Designing a small binder for a DUF6197 family protein from Nocardia

The target is a DUF6197 family protein from Nocardia, and the binder is a 67-residue minibinder. Every statement about binding here, structures and outcomes alike, comes from computer prediction, not from laboratory measurement.

Target sequence: MSIKANLTTALELVNAGWAKGNVYDSGCYCLLGAIAAARTGLRGREFQDWHYHYHTDSAYNVTPEVELVAEVAATEFPGRGDGEYLADQVYRFNDNPDTQQADVVRVLAKAIEAAGE

Starting binder sequence: MREEEKKILKEAEKFAKENLEGKSSEELKELVRKFIKEKFGLEPPESFEPIMSRVKYIWDDYIREKQ

The starting design lays its third helix along the target. On that helix, Y57 packs on the target's Q48, D49 and Y52 and hydrogen-bonds to D49. R54 reaches H55 and the backbone of Y52, and S53 hydrogen-bonds to the backbone of V23. K56 forms a salt bridge with D25, and E49 and P50 pack on Y60 and Y91. Further along, D60 hydrogen-bonds to Q48, while R64 lies against R45 despite their matching charges. The rest of the binder adds lighter contacts: R2 on Y85, L9 on H55, K29 to N22, and E5 uncomfortably near D88, another acid.

Each design below changes a few binder residues of the parent sequence, the best version so far. If the design is predicted to do better, it becomes the new parent; otherwise its substitutions are dropped.

1. Take S47I, P50V and M52Q together. In the parent sequence, S47 sits in the loop before helix 3 and touches nothing steadily. P50, on helix 3, packs on the target's Y60 and Y91, and M52 only grazes G21 and N22. Should this trio be considered a gain-of-binding variant? No, it is predicted to lose binding. The model finds no placement of the new binder it can trust, so there are no new contacts to read, and the result can't be pinned on any one substitution.

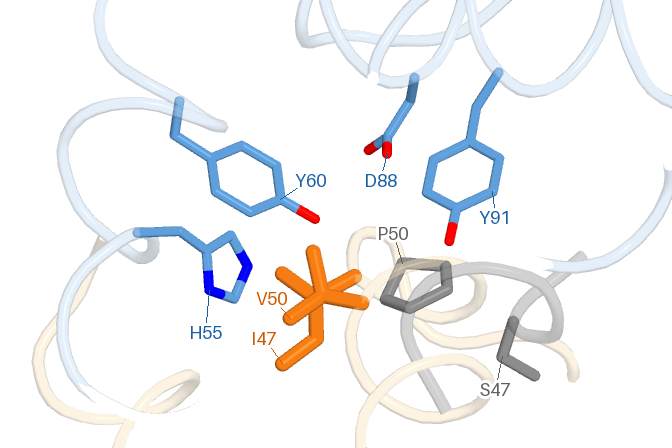
Close-up of P50V and S47I, with the old side chains in gray, the new ones in orange, and target residues H55, Y60, D88 and Y91 in blue. Dashes in these pictures mark polar contacts in a single prediction; the description keeps to bonds found in a majority of the models.

2. Next come E5Q and L9H on helix 1, with S53T on helix 3. E5 sits near the like-charged D88, L9 packs on H55, and S53 hydrogen-bonds to the backbone of V23. How would these substitutions change the interaction with the target? They are predicted to weaken it greatly, and the binder's position becomes uncertain. E5Q removes a charge clash, so charge alone doesn't explain the fall. One possible reason is that histidine is a poorer greasy surface than leucine, but the three changes can't be separated.

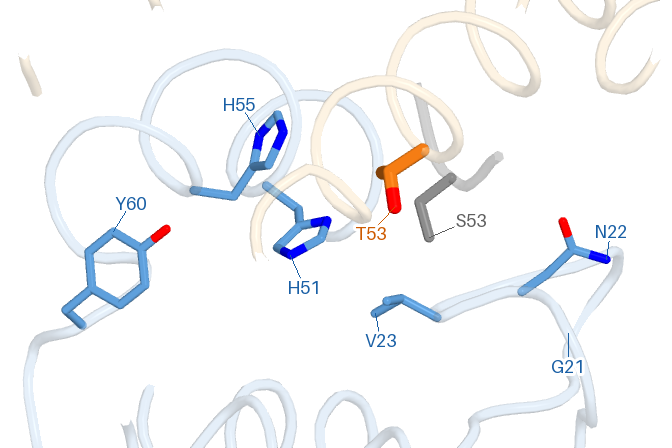
Close-up of S53T, with target residues G21, N22, V23, H51, H55 and Y60.

3. Assume R54K and Y57F were introduced on helix 3. R54 packs on Y52 and H55 and hydrogen-bonds to H55 and to the backbone of Y52; Y57 packs on Q48, D49 and Y52 and hydrogen-bonds to D49. Is binding to the target predicted to drop? Yes, it is predicted to drop. The pose is readable this time. K54 keeps the packing and the bond to Y52's backbone but loses the one to H55. F57 keeps its packing but, lacking a hydroxyl, loses D49. Nearby, the binder's E49 gives up its hydrogen bond to Y60 and ends up close to acidic D95. The likely reason is the loss of polar partners while the packing stays much the same.

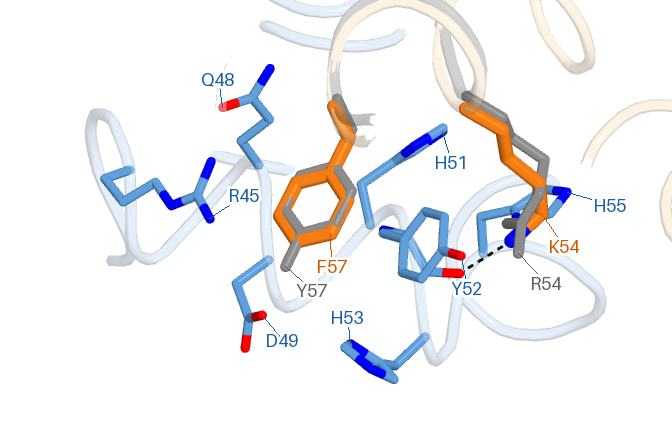
Close-up of Y57F and R54K, with target residues R45, Q48, D49, H51, Y52, H53 and H55.

4. Consider K29F on helix 2 with R54L and K56P on helix 3. K29 hydrogen-bonds to N22, R54 holds Y52 and H55 as before, and K56 packs on N22 and D25 and forms a salt bridge with D25. Explain what this set does to the binding of the binder. It is predicted to impair binding severely, with no dependable pose left. All three substitutions remove a positive charge, and the loss of K56's partnership with D25 probably hurts, though the set doesn't show how much each change contributes.

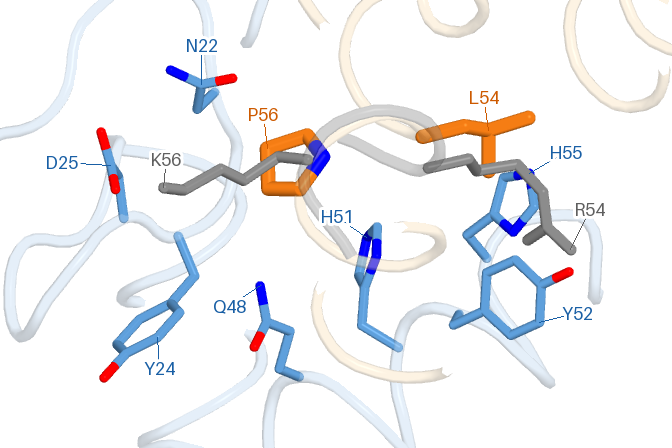
Close-up of R54L and K56P, with target residues N22, Y24, D25, Q48, H51, Y52 and H55.

5. Now K6E on helix 1 joins E49A and S53Q on helix 3. K6 just brushes T56. E49 packs on N22, V23, Y60 and Y91 and hydrogen-bonds to Y60, and S53 holds the backbone of V23. Indicate whether the set raises, lowers, or preserves binding to the target. It is predicted to lower it, by a wide margin, and the interface can no longer be read with confidence. Alanine is probably too small to replace E49's broad packing, but the other two changes may matter as much.

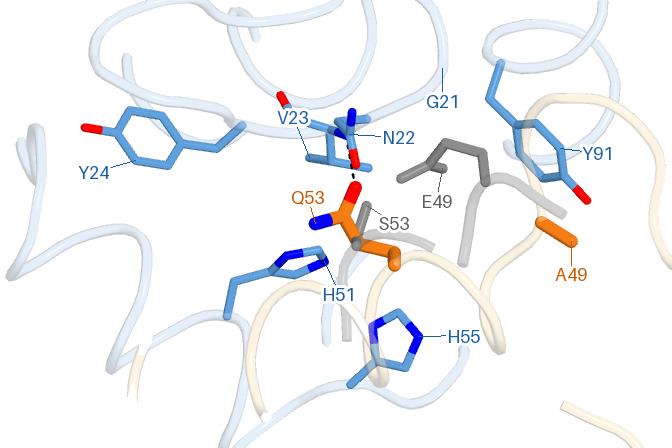
Close-up of E49A and S53Q, with target residues G21, N22, V23, Y24, H51, H55 and Y91.

6. Quick question: do E46F, M52Y and S53N make the binder bind the target better? E46 is a loop residue without a steady contact, M52 grazes G21 and N22, and S53 again bonds to the backbone of V23. No, the design is predicted to bind worse, and its pose is unreliable. Replacing S53 has now come with a loss three times, as threonine, glutamine and asparagine. That fits a spot suited to a small hydroxyl side chain, although S53 never changed alone.

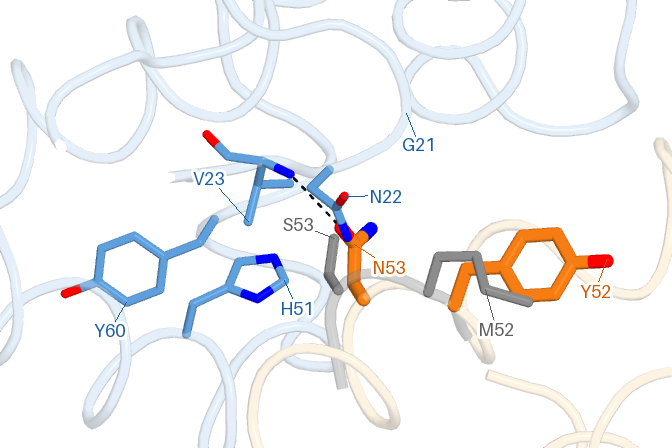
Close-up of S53N and M52Y, with target residues G21, N22, V23, H51 and Y60.

7. E49G, Y57H and R64Y all fall on helix 3. E49 packs on N22, V23, Y60 and Y91 and bonds to Y60; Y57 packs on Q48, D49 and Y52 and bonds to D49; R64 lies against R45. Should this design be considered a gain-of-binding variant? No, it is predicted to lose a great deal of binding, and no clear pose remains. Glycine has no side chain to pack with, which is one plausible cause among three.

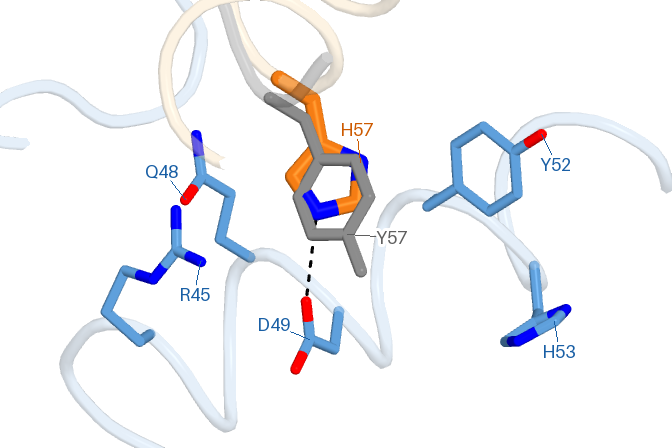
Close-up of Y57H, with target residues R45, Q48, D49, Y52 and H53.

8. R2F changes the loop at the binder's start, K6R sits on helix 1, and M52I on helix 3. R2 packs on Y85, K6 brushes T56, and M52 grazes G21 and N22. How would these substitutions change the interaction with the target? They are predicted to weaken it strongly, again without a trustworthy pose. R2 lies in an acidic neighborhood, since E84 is next to Y85, so trading its positive charge for a neutral ring may be costly.

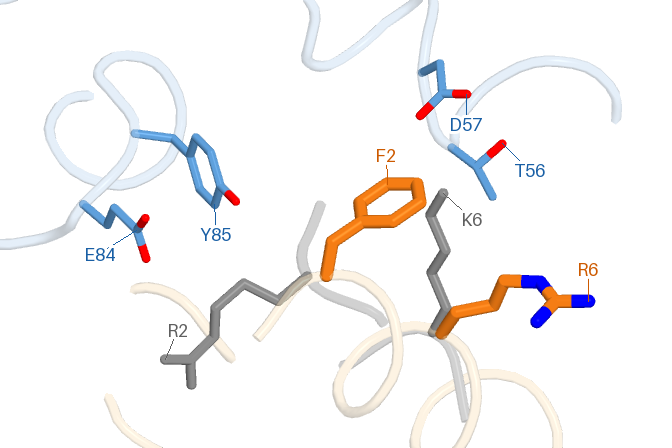
Close-up of R2F and K6R, the variant laid onto the earlier design's pose, with target residues T56, D57, E84 and Y85.

9. Assume K29E and Y57R were introduced. K29 hydrogen-bonds to N22, and Y57 packs on Q48, D49 and Y52 while bonding to D49. Is binding to the target predicted to drop? Yes, it is predicted to drop sharply, and the model can't place the binder securely. K29E puts a negative charge near a loop that already carries D25, a likely source of repulsion. Y57R also removes an aromatic ring, so the blame may be shared.

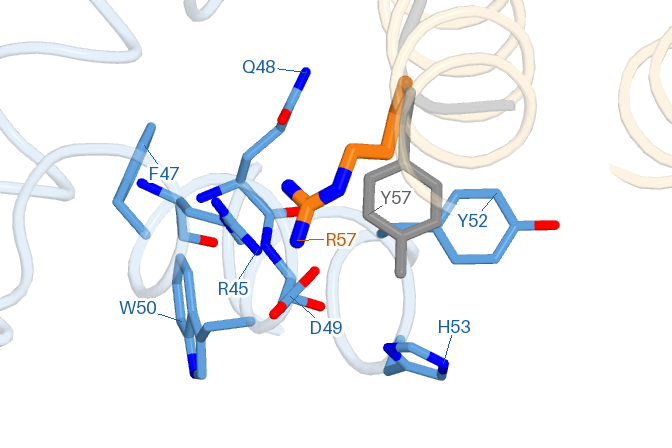
Close-up of Y57R, the variant laid onto the earlier design's pose, with target residues R45, F47, Q48, D49, W50, Y52 and H53.

10. E49P, P50V and R54Y alter three helix 3 positions at once. E49 packs on N22, V23, Y60 and Y91 and bonds to Y60, P50 packs on Y60 and Y91, and R54 holds H55 and Y52. Explain what this set does to the binding of the binder. It is predicted to enhance binding, so all three substitutions carry forward. P49 packs on N22 and Y91 and makes a backbone-to-backbone hydrogen bond with V23, while V50 packs on H55. Y54 packs on H51, Y52 and H55, and bonds to H55 and to the backbone of H51 and Y52. Elsewhere, K29 gains a salt bridge with D25 and S53 a bond to the backbone of Y24, though R64 loses its packing on R45. A likely contributor is tyrosine's pairing of an aromatic ring with a polar hydroxyl among these aromatic target residues.

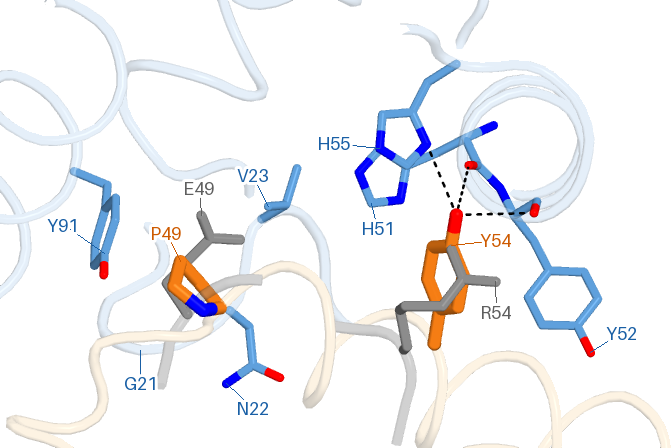
Close-up of E49P and R54Y, with target residues G21, N22, V23, H51, Y52, H55 and Y91.

11. On this new parent sequence, consider R2E, Y57K and D60S. R2 now forms a salt bridge with D88 as well as packing on Y85, Y57 bonds to H53 as well as D49, and D60 hydrogen-bonds to Q48. Indicate whether the set raises, lowers, or preserves binding to the target. It is predicted to lower it greatly, and the pose is lost. R2E turns an attraction to D88 into a repulsion, a probable part of the damage.

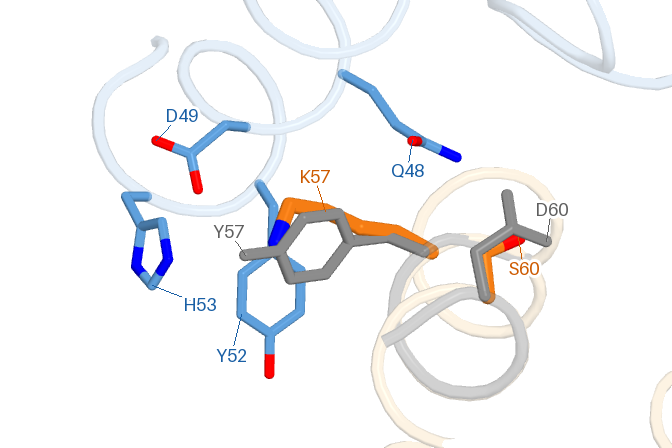
Close-up of Y57K and D60S, the variant laid onto the earlier design's pose, with target residues Q48, D49, Y52 and H53.

12. Quick question: do M1F, E13I and F48Q make the binder bind the target better? M1 lightly touches H55, E13 on helix 1 packs on and hydrogen-bonds to Y52, and F48 has no steady contact. No, binding is predicted to stay about the same, and the parent sequence is kept. F1 now packs on H55 and R64 regains R45, but I13 only skims Y52, and Y54 loses its bond to Y52's backbone. Q48 merely grazes G21. Gains and losses plausibly cancel.

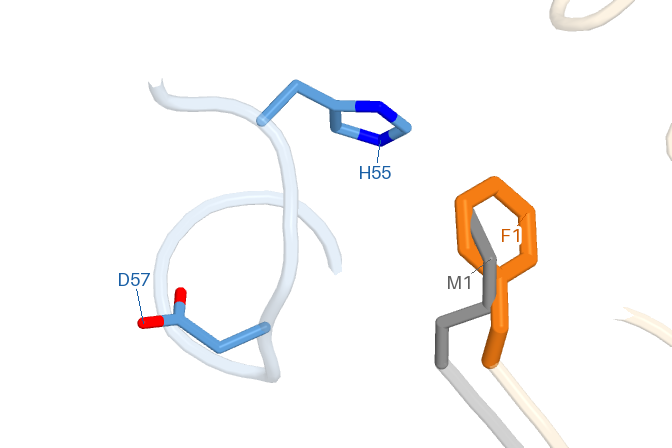
Close-up of M1F, with target residues H55 and D57.

13. E46A and F48I sit at the start of helix 3 and just before it. E46 lightly touches Y91, and F48 has no steady contact. Should this pair be considered a gain-of-binding variant? Yes, it is predicted to gain binding, and both substitutions carry forward. A46 packs on D88, I48 grazes G21, and P49 adds packing on G21. Removing a negative charge close to D88 may help, though E46F removed the same charge in a losing group, so charge can't be the whole story.

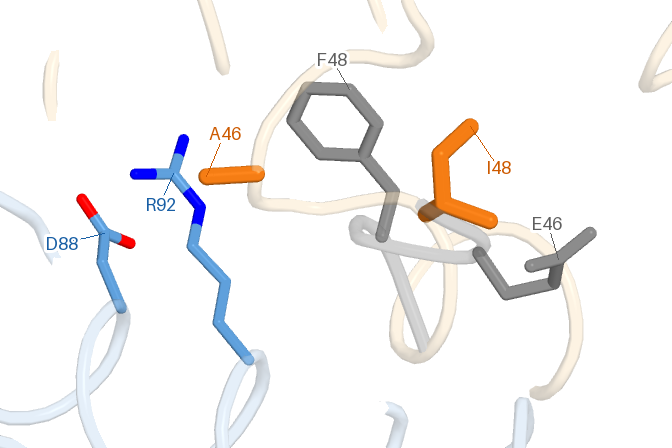
Close-up of E46A and F48I, the old binder laid onto the new pose, with target residues D88 and R92.

14. L9Q and E13M are on helix 1, and D61E is on helix 3. L9 has no steady contact in this parent sequence, E13 packs on and hydrogen-bonds to Y52, and D61 forms a salt bridge with R45. How would these substitutions change the interaction with the target? They are predicted to weaken it. Q9 still touches nothing steadily, and E61 keeps the salt bridge. M13 packs on Y52 but can't keep the hydrogen bond. That loss may contribute, but E13I lost it too in a design that held level, so it is probably not decisive.

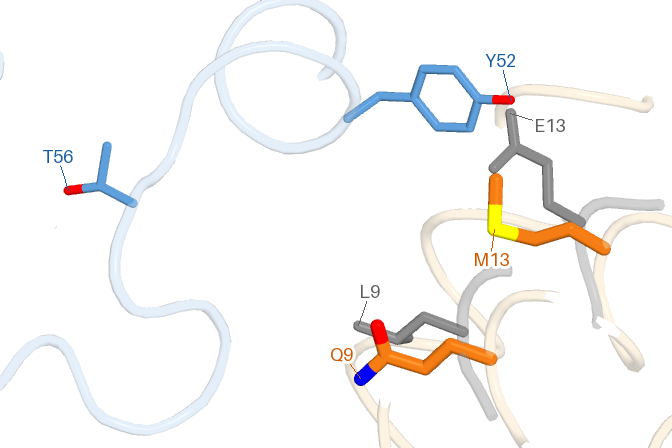
Close-up of E13M and L9Q, with target residues Y52 and T56.

15. Assume M1F and E26L were introduced. M1 packs on T56, and E26 on helix 2 sits near the like-charged D25. Is binding to the target predicted to drop? Yes, it is predicted to drop steeply. Neither F1 nor L26 makes a steady contact. Losing the M1 packing fits the direction, but removing a like charge should have helped, and the contacts don't explain so large a fall.

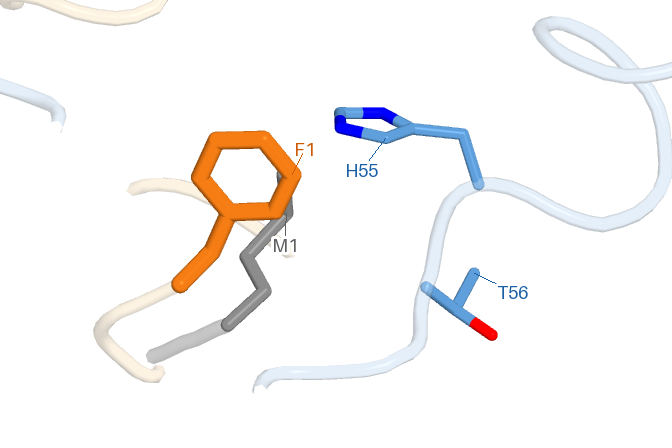
Close-up of M1F, with target residues H55 and T56.

16. E5Q returns on helix 1, now with I58L on helix 3. E5 is close to D88 with the same charge, and I58 packs on Y52. Explain what the pair does to the binding of the binder. It is predicted to impair binding badly. Q5 has no steady contact, and L58 still packs on Y52. A46's backbone gains a hydrogen bond to Y91, while P49 loses its packing on G21. These modest shifts don't account for the size of the drop.

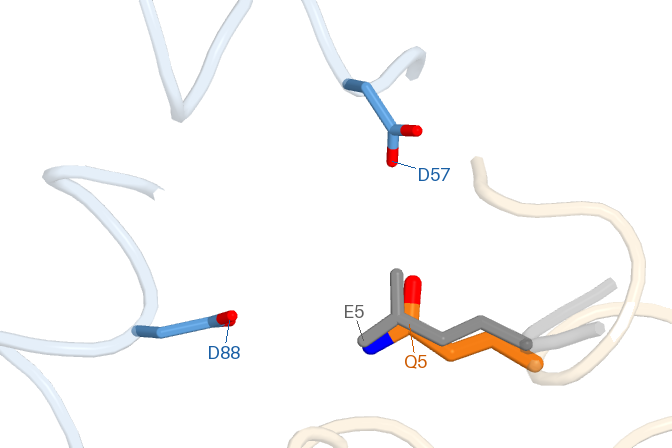
Close-up of E5Q, with target residues D57 and D88.

17. K17L on helix 1 joins S47I and M52Q. K17 barely meets Y52, S47 has no steady contact, and M52 grazes G21 and N22. Indicate whether the set raises, lowers, or preserves binding to the target. It is predicted to raise it, and all three substitutions carry forward. L17 and I47 touch nothing steadily, and Q52 grazes the same two residues as before, so the contacts don't explain the gain. S47I and M52Q also appeared in the losing first design, but with P50V and on a different parent, a reminder that a substitution's effect depends on its surroundings.

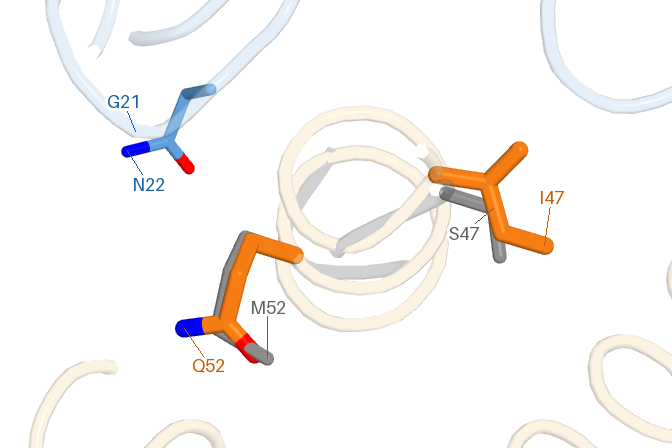
Close-up of M52Q and S47I, with target residues G21 and N22.

This last design is the overall best, and it is predicted to bind far better than the starting one, with a confidently modelled interface.

Final binder sequence: MREEEKKILKEAEKFALENLEGKSSEELKELVRKFIKEKFGLEPPAIIPVIQSYVKYIWDDYIREKQ

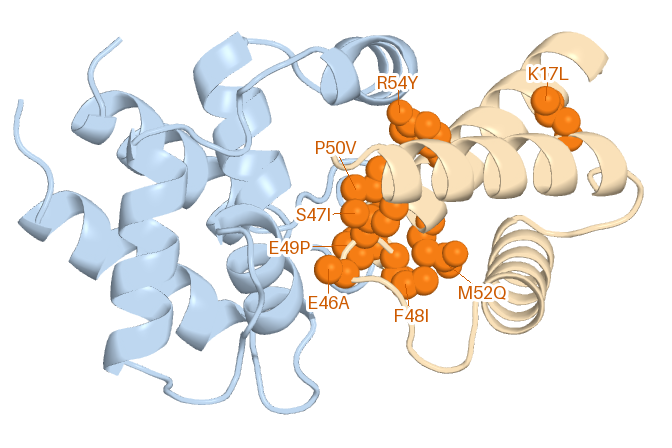
The whole final complex, with the target in pale blue, the binder in pale orange, and the side chains that differ from the start as orange spheres.

What does this target want from a binder? The predictions favor a third helix that carries most of the interface. At 57 they favor tyrosine, which packs around Y52 and bonds to D49: phenylalanine, histidine, arginine and lysine all came in losing designs. At 53 they favor serine, small and able to bond to the backbone of the V23 loop; threonine, glutamine and asparagine all came with losses. Position 54 seems to want an aromatic ring with a polar group, as tyrosine appears in a winning set while lysine and leucine appear in losing ones. At 49, proline fared well in company, and alanine and glycine did not.

Charge matters at the edges. Positive side chains suit positions 29 and 56, near D25, and position 2, near E84 and D88; every replacement tried there sat in a losing design. D61 pairs with R45, and D60 bonds to Q48. Small, uncharged alanine at 46 looks favorable beside D88. Yet removing a like charge is no sure remedy, since E5Q appeared in two designs that fell far.

The predictions therefore advise against stripping the polar groups from helix 3, placing negative charge near D25 or D88, or shrinking position 49 to almost nothing. Most substitutions were tested in groups, so these are leanings about each position, not proofs.